# Tuning a minibinder against a sigma-70-like protein

Target, a sigma-70-like protein from Roseateles toxinivorans (possibly a single domain of it): MRDAGVFDDIASHQAIGADLHQRDLDLLTMEWQGLSTKEISQRTGMTAASVDSRFQRINSRLKCQIRKASAKRAAAQGLLKPG

Starting binder, a 94-residue minibinder: SREEALKRILKIVEKIFIKLAMEKLSEGEIERKARKVAEKIAEALGFSDEGAERVASLIVRAHRAKSYGEKDDLLDQFVDTIVREVERRRRELQ

The two are predicted to dock like this:
């Protein structure tokens, strides 16, 4: 039986890049670049609510409290597109 | 406030979506449950028939999806559908 939070479950200790989807990486790249929620929403076609919801799941997966920390961690690990 | 009420509703319906997306159910069972959940959400929030049908479809698709990434993308679309239907309803009542 699986819990409602199974997407982010015990496997969260796995290699960070192995569990991130391309959309997750795109969102983290935009956050790293300094885009606001509104700008991210406009670029992706997602509502601000779904952007926030997706980042909450990303934060949980990356063991970070806020999305700026998630973006910094992903950048530090070479997961984001460099300039 | 209305924004806080919507956020609370979204948390509740997101948990229901995730539960149904991960639950072991036959094709008939997920179709019936998805329709019932969509009808309840649509009734509570004033959705169009198209919005209700889209919500039900997203739940069934998430249940059938093979990867967590696909399920995540469908959850994003589910949240978006709800927000857009709520915003459209609010404009109609203006």
């Amino acid at each position: 039986m699986r819990d409602a939070g199974v997407f982010d479950d015990i496997a969260s200790h796995q290699a960070i890049g192995a569990d991130l989807h391309q959309r997750d990486l795109d969102l983290l790249t935009m956050e790293w670049q300094g885009l606001s929620t509104k700008e991210i929403s406009q670029r992706t076609g997602m509502t601000a609510a779904s952007v926030d919801s997706r980042f909450q799941r990303i934060n949980s997966r990356l063991k970070c409290q806020i999305r700026k920390a998630s973006a910094k961690r992903a950048a530090a690990q070479g997961l984001l597109k460099p300039g | 406030s209305r924004e806080e009420a919507l956020k609370r509703i979204l948390k509740i319906v997101e948990k229901i979506f995730i539960k149904l997306a991960m639950e072991k159910l036959s094709e008939g069972e997920i179709e019936r449950k998805a329709r019932k959940v969509a009808e309840k959400i649509a009734e509570a929030l004033g959705f169009s028939d198209e919005g209700a049908e889209r919500v039900a479809s997203l739940i069934v698709r998430a249940h059938r999806a093979k990867s967590y990434g696909e399920k995540d993308d469908l959850l994003d679309q589910f949240v978006d559908t709800i927000v857009r239907e709520v915003e459209r309803r609010r404009r109609e009542l203006q």

The site on the target included a helix carrying A49, S50, S53, R54 and R57, the loop just before it (G45, M46 and T47), and F7 near the N-terminus. The starting binder met this surface with helices 1 and 4. Along helix 4, its D72, D73 and D76 formed salt bridges with the target's arginines, while its V79, D80, V83 and R84 lay against the loop and the start of the target helix. Binder I18, M22, Y68 and K71 gathered around target F7, and binder E14 hydrogen-bonded to target S53.

Every structure and every effect described here came from computer prediction, with nothing measured. Each round made one change to the template, meaning the best design up to that point, and was judged against it.

## Helix 4 and the target's arginines

Round 1 tested G69F, and predicted binding to the target was far lower. Binder G69, in helix 4, had only grazed target H21, and with phenylalanine there the complex could no longer be placed with confidence. Glycine has no side chain, so it can sit where two surfaces leave little room. A large aromatic ring may have crowded that space, although the faint original contact could not establish this.

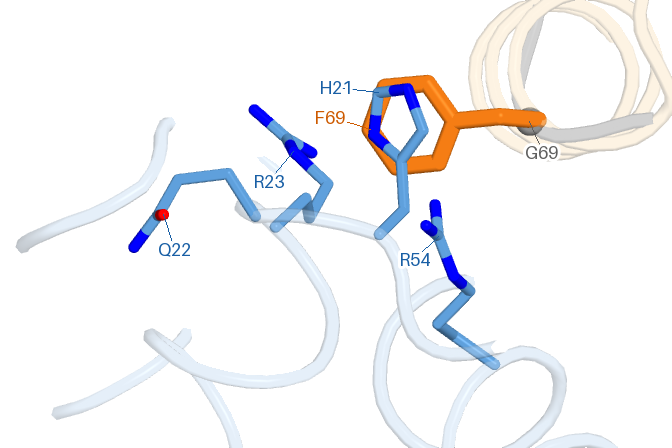
G69F laid onto the template's pose near target H21, Q22, R23 and R54, with the old residue in gray, the new side chain in orange and the target's residues in blue. Each close-up shows one of several predicted models, with close polar atoms joined by dashes; the text counts only contacts that most of the models share.

When D76R was applied in round 2, binding was predicted to go down sharply. Binder D76 had rested against target M46 and R54 and formed salt bridges with R54 and R57. The variant had no reliable bound structure. Arginine put a long, positively charged side chain where a short, negative one had faced the target's own arginines, so attraction probably gave way to repulsion and crowding.

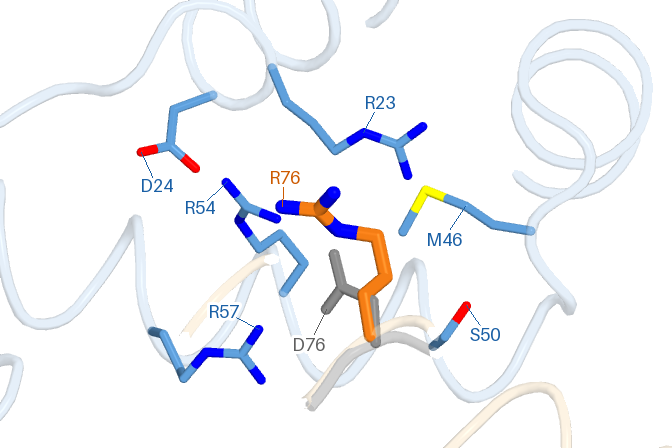
D76R laid onto the template's pose, with target R23, D24, M46, S50, R54 and R57.

With D72W in round 3, the binder was expected to hold the target much less strongly. One helical turn before D76, binder D72 had engaged target R57 through a salt bridge and a hydrogen bond involving the backbone. No dependable pose emerged with tryptophan. The change removed a charge and added a great deal of bulk, and this round alone could not separate the two.

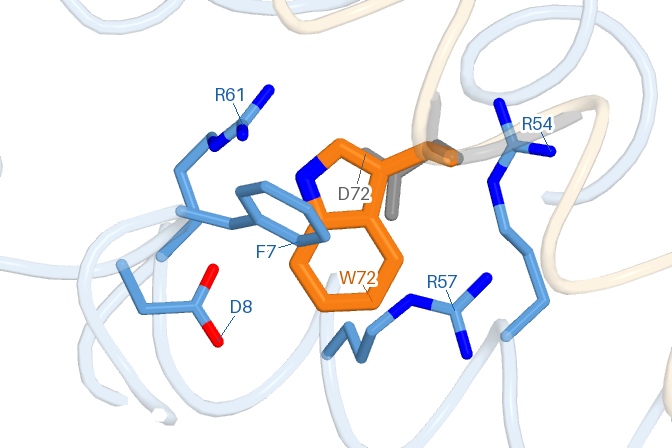
D72W laid onto the template's pose, with target F7, D8, R54, R57 and R61.

Introduced in round 4, D72S produced a large loss in predicted binding. Serine is small and can make hydrogen bonds, but it cannot replace the salt bridge to target R57, and the pose was again uncertain. Since a small and a large neutral residue fared alike, the missing negative charge was the likeliest common cause. The starting design remained the template.

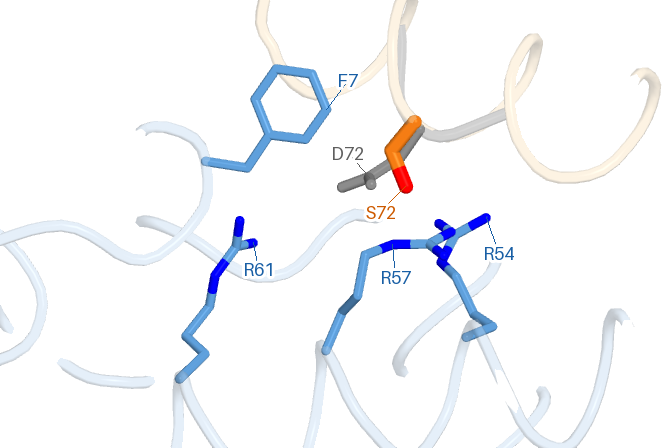
D72S laid onto the template's pose, with target F7, R54, R57 and R61.

## Around target A49

For L10I, in round 5, predicted binding was higher. Binder L10, in helix 1, had just brushed target A49, and isoleucine did the same, so the contacts did not explain the gain. The two residues are equal in size, but isoleucine branches closer to the backbone, which might have subtly altered the packing of the binder's helices. L10I was carried forward.

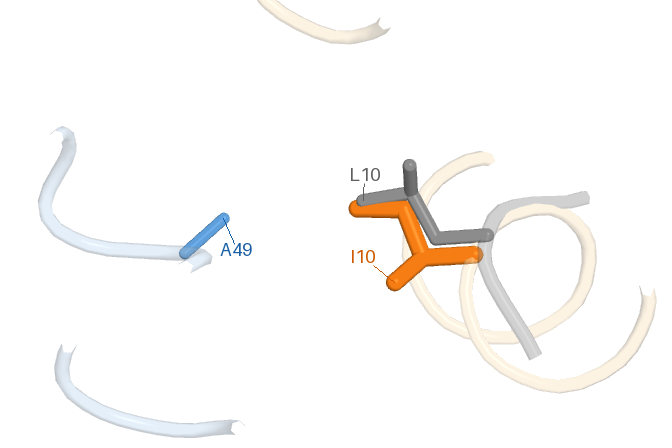
L10I in close-up, with target A49.

Round 6 applied V79I, and modelled binding went up. Binder V79, in helix 4, had sat against target A49 and S50, and isoleucine kept both partners. It retains valine's branched shape and adds one carbon, which plausibly filled the space over these small residues more fully.

The model also shifted elsewhere: binder E14 gained a salt bridge with target R57, while binder Y68 lost its contact with target F7. The benefit may therefore have come partly from a small adjustment of the whole interface. V79I joined L10I in the template.

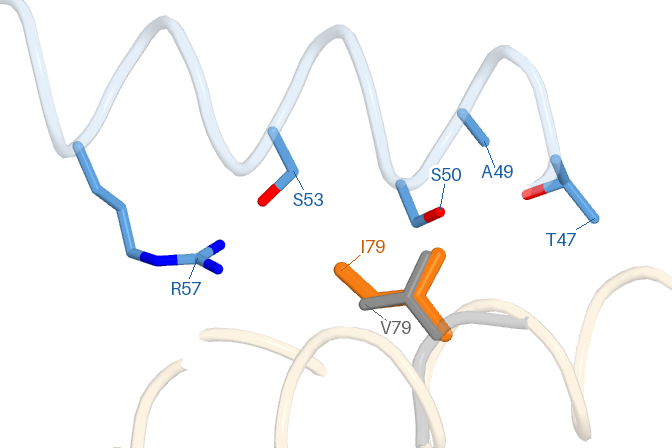
V79I in close-up, with target T47, A49, S50, S53 and R57.

## The aspartates at binder positions 76 and 80

Carrying D76E in round 7, the binder was predicted to bind far less strongly. In the current template, D76 formed salt bridges with target R23, R54 and R57 and still lay against M46 and R54. With glutamate, no trustworthy arrangement of the two proteins was found. Glutamate keeps the negative charge but holds it one carbon farther from the backbone. Charge alone was evidently not enough, and the arginine cluster seemed to need it at aspartate's reach.

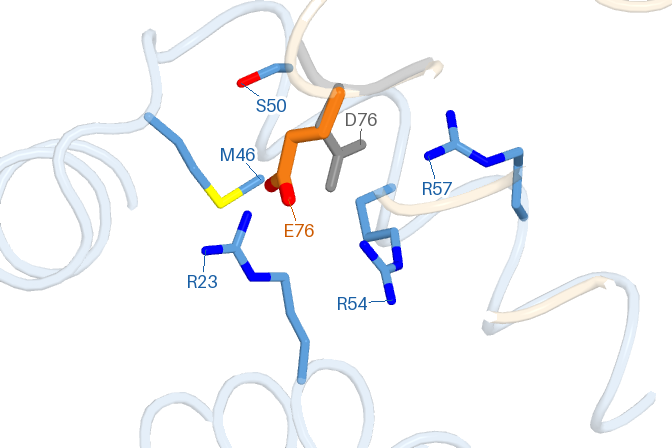
D76E laid onto the template's pose, with target R23, M46, S50, R54 and R57.

In round 8, D80N caused a steep loss in computed binding. Binder D80 had nestled against target M46 and T47, hydrogen-bonding to the backbone of T47 and to the side chains of T47 and S50. The asparagine variant gave no confident complex.

Where a loop leads into a helix, backbone NH groups and nearby hydroxyls often offer hydrogen bonds that a carboxylate is well suited to accept. Asparagine has nearly the same shape as aspartate, but it is neutral and replaces one accepting oxygen with a donating NH2. That probably mismatched this set of partners.

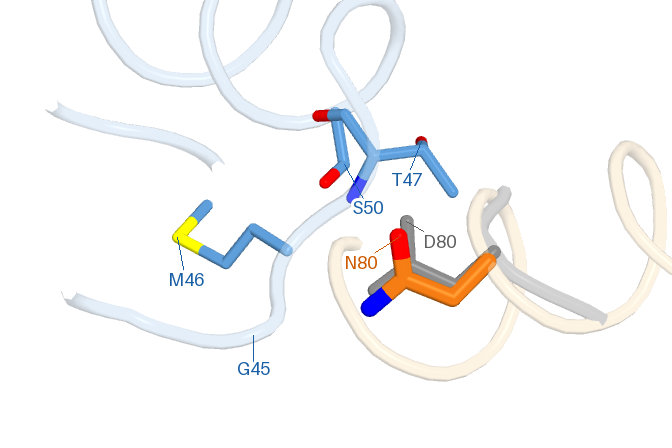
D80N laid onto the template's pose, with target G45, M46, T47 and S50.

## The binder's surface in helices 1 and 2

For K36E, in round 9, binding to the target was predicted to be higher. Position 36 lay in the binder's helix 2, and neither lysine nor glutamate made a lasting contact with the target, so no direct interaction accounted for the result. A more negative binder might have suited the arginine-rich site, or glutamate might have steadied its own helix by pairing with nearby binder R32, K33 or K40. K36E was kept, alongside L10I and V79I.

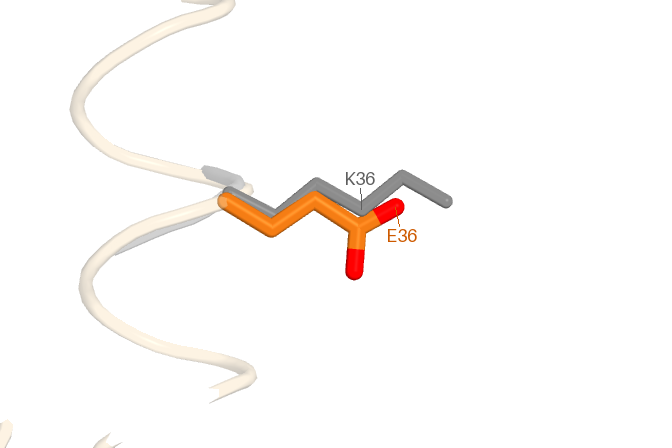
K36E, with the old binder laid onto the new pose and no target residue close enough to be drawn.

Once K19N was applied in round 10, predicted binding went down. Binder K19 sat in helix 1, next to I18, and had no persistent partner on the target. Asparagine found none either. The contacts offered no explanation, but asparagine is a relatively poor helix former and may have loosened a helix that presented other residues to the target.

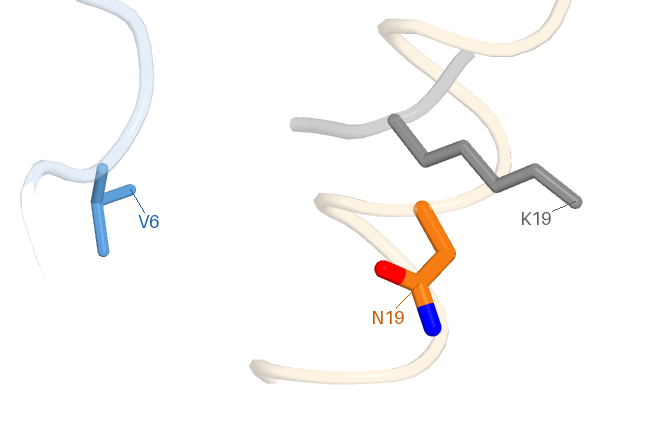
K19N in close-up, with target V6.

Changed by K19P in round 11, the binder was expected to bind much more weakly. Although the lysine had made no stable contact, proline left the whole pose in doubt. Proline lacks the backbone NH needed for helical hydrogen bonding, and its ring tends to kink a helix. Distortion of helix 1 was the probable cause.

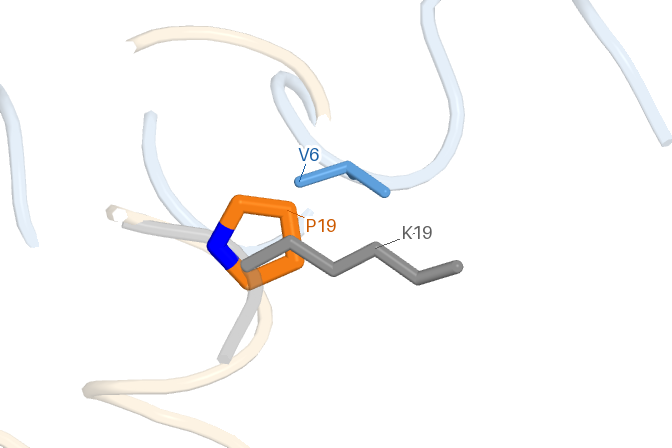
K19P laid onto the template's pose, with target V6.

Introduced in round 12, K19Y produced essentially no net change in predicted binding. Like lysine, tyrosine formed no regular contact with the target. The position apparently had room for a large ring and did not need a positive charge, so lost charge was an unlikely explanation for the asparagine result. The template kept its lysine.

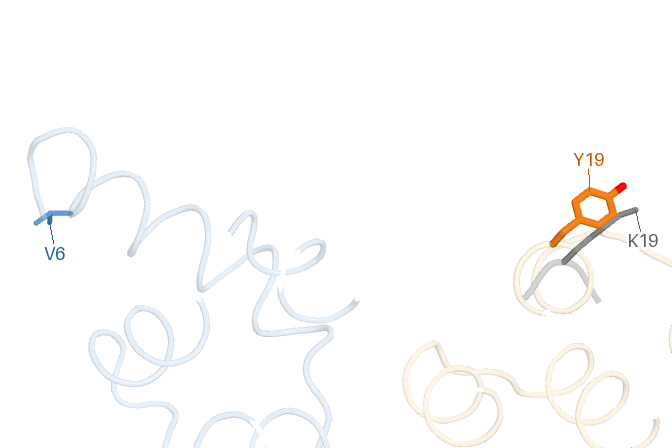
K19Y in close-up, with target V6.

For K19R, in round 13, computed binding was about steady. Arginine preserved the long, positive, helix-friendly character of lysine and likewise stayed free of the target, and the change was not adopted. Taken together, the variants suggested that position 19 mattered through its backbone: lysine, arginine and tyrosine were tolerated, asparagine cost something, and proline cost far more.

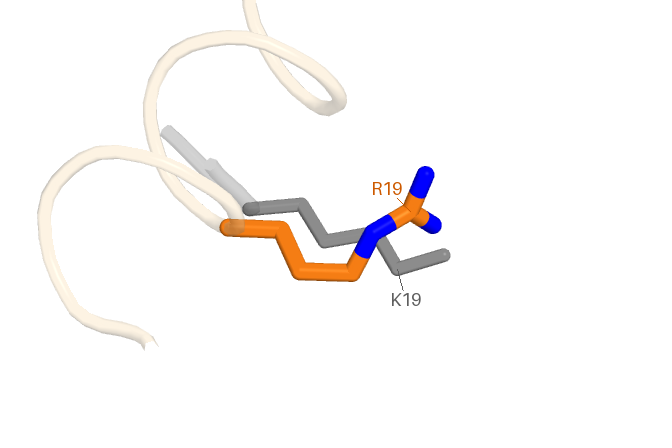
K19R, with the old binder laid onto the new pose and no target residue close enough to be drawn.

## Helix 4 at the target's loop and arginine cluster

When round 14 applied D80F, binding was predicted to fall a long way. The template's D80 still hydrogen-bonded to target T47 and S50, and the variant could not be positioned reliably. Phenylalanine might seem a reasonable neighbor for target M46, but its side chain can accept none of those hydrogen bonds. It probably covered the polar groups without satisfying them, and may also have been too big.

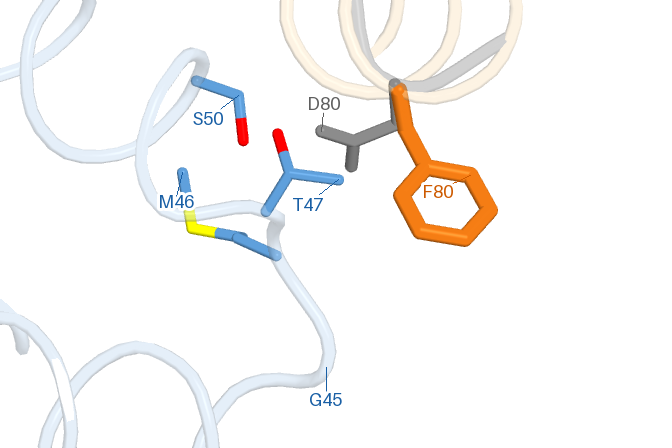
D80F laid onto the template's pose, with target G45, M46, T47 and S50.

With D80E in round 15, the binder was predicted to grip the target far less strongly. Glutamate retained the carboxylate that had served target T47 and S50, yet it yielded no convincing pose. Its extra carbon likely carried the charged group past the spot where the backbone and hydroxyl donors converged. Read with D80N and D80F, this suggested that the loop required both the chemistry and the length of aspartate.

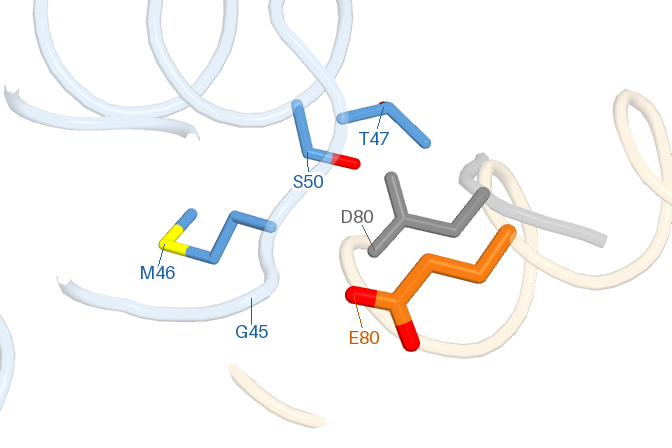
D80E in close-up, with target G45, M46, T47 and S50.

Introduced in round 16, D76N brought a large loss in modelled binding. Asparagine matched the size of binder D76 but could not sustain its salt bridges with target R23, R54 and R57, and the predicted complex became unreliable. Reversing the charge, extending it and removing it had now all been costly. As at position 80, the inference was that a short side chain and a negative charge were needed together.

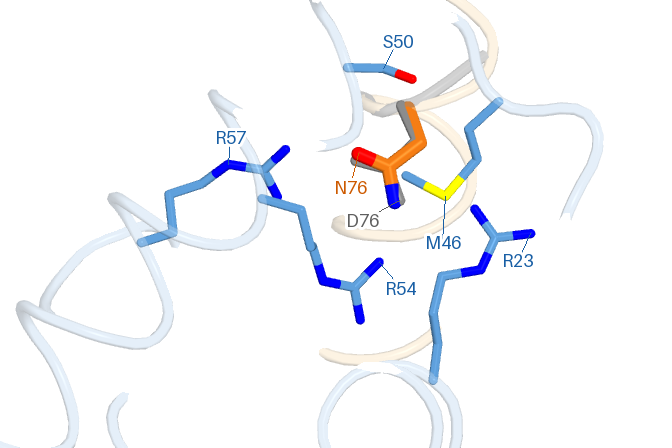
D76N laid onto the template's pose, with target R23, M46, S50, R54 and R57.

## The edges of the binding face

For M22F, in round 17, predicted binding was far lower. Binder M22, in helix 1, had touched target F7 in the starting design but had no consistent contact in the current template, and phenylalanine gained none. The contacts thus left the drop unexplained. Methionine is flexible and adapts to its surroundings, whereas a rigid ring may have disturbed the binder's own packing or the approach of the target's N-terminal region. M22 stayed.

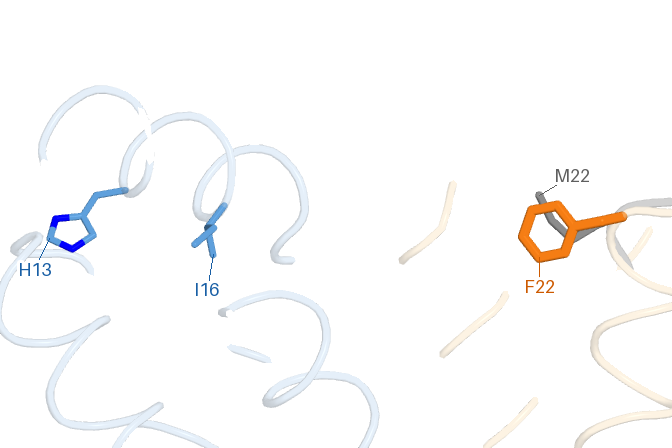
M22F in close-up, with target H13 and I16.

When Q77E was applied in round 18, binding was predicted to go up. Position 77 lay in helix 4, beside binder D76, but neither glutamine nor glutamate held a contact with the target, so any explanation was indirect. The change added negative charge with almost no difference in shape, which may have strengthened the long-range attraction to the target's arginines. Q77E was taken into the template.

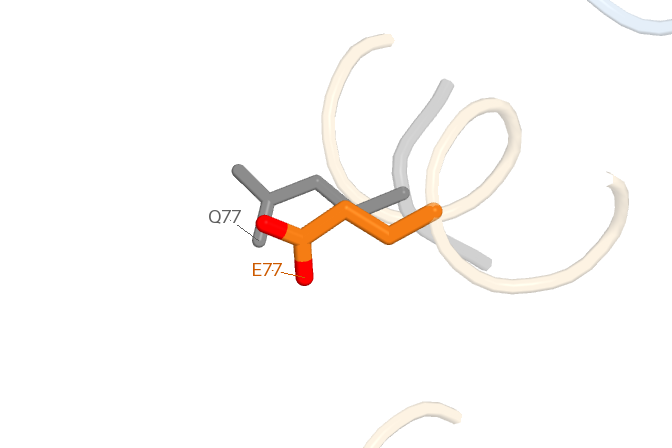
Q77E in close-up, with no target residue close enough to be drawn.

## The whole interface

The best design combined L10I, K36E, Q77E and V79I, and it was predicted to bind far better than the starting binder, with a confidently modelled interface.

Its sequence: SREEALKRIIKIVEKIFIKLAMEKLSEGEIERKAREVAEKIAEALGFSDEGAERVASLIVRAHRAKSYGEKDDLLDEFIDTIVREVERRRRELQ

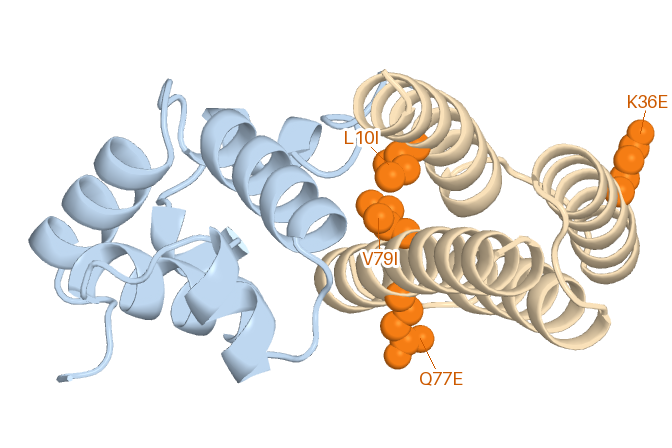
The final complex, with the target in pale blue, the binder in pale orange and the side chains that differ from the start as orange spheres.

The predictions favored a binder built around the aspartates of helix 4. Binder D76 paired with target R23, R54 and R57, and binder D80 hydrogen-bonded to target T47 and S50; each appeared to need aspartate itself. Position 72 seemed to need a negative charge, which in the final model reached target R57 and R61 despite lying near the like-charged D24. Binder D73 and E14 added salt bridges to target R54 and R57 respectively, and binder K15 paired with target D3, though these positions were never varied.

Around that polar core, the models preferred well-fitted hydrophobic side chains: isoleucine over valine at binder position 79, against target A49 and S50, and isoleucine over leucine at position 10. Binder I18, M22, Y68 and K71 covered the target's patch of V6, F7 and I10. Glutamate was favored at positions 36 and 77, outside direct contact, possibly for its charge.

The changes to avoid, by these predictions, were neutral residues at binder position 72, replacements for aspartate at 76 or 80 (even the closely related glutamate and asparagine), phenylalanine at 22 or 69, and poor helix formers at 19.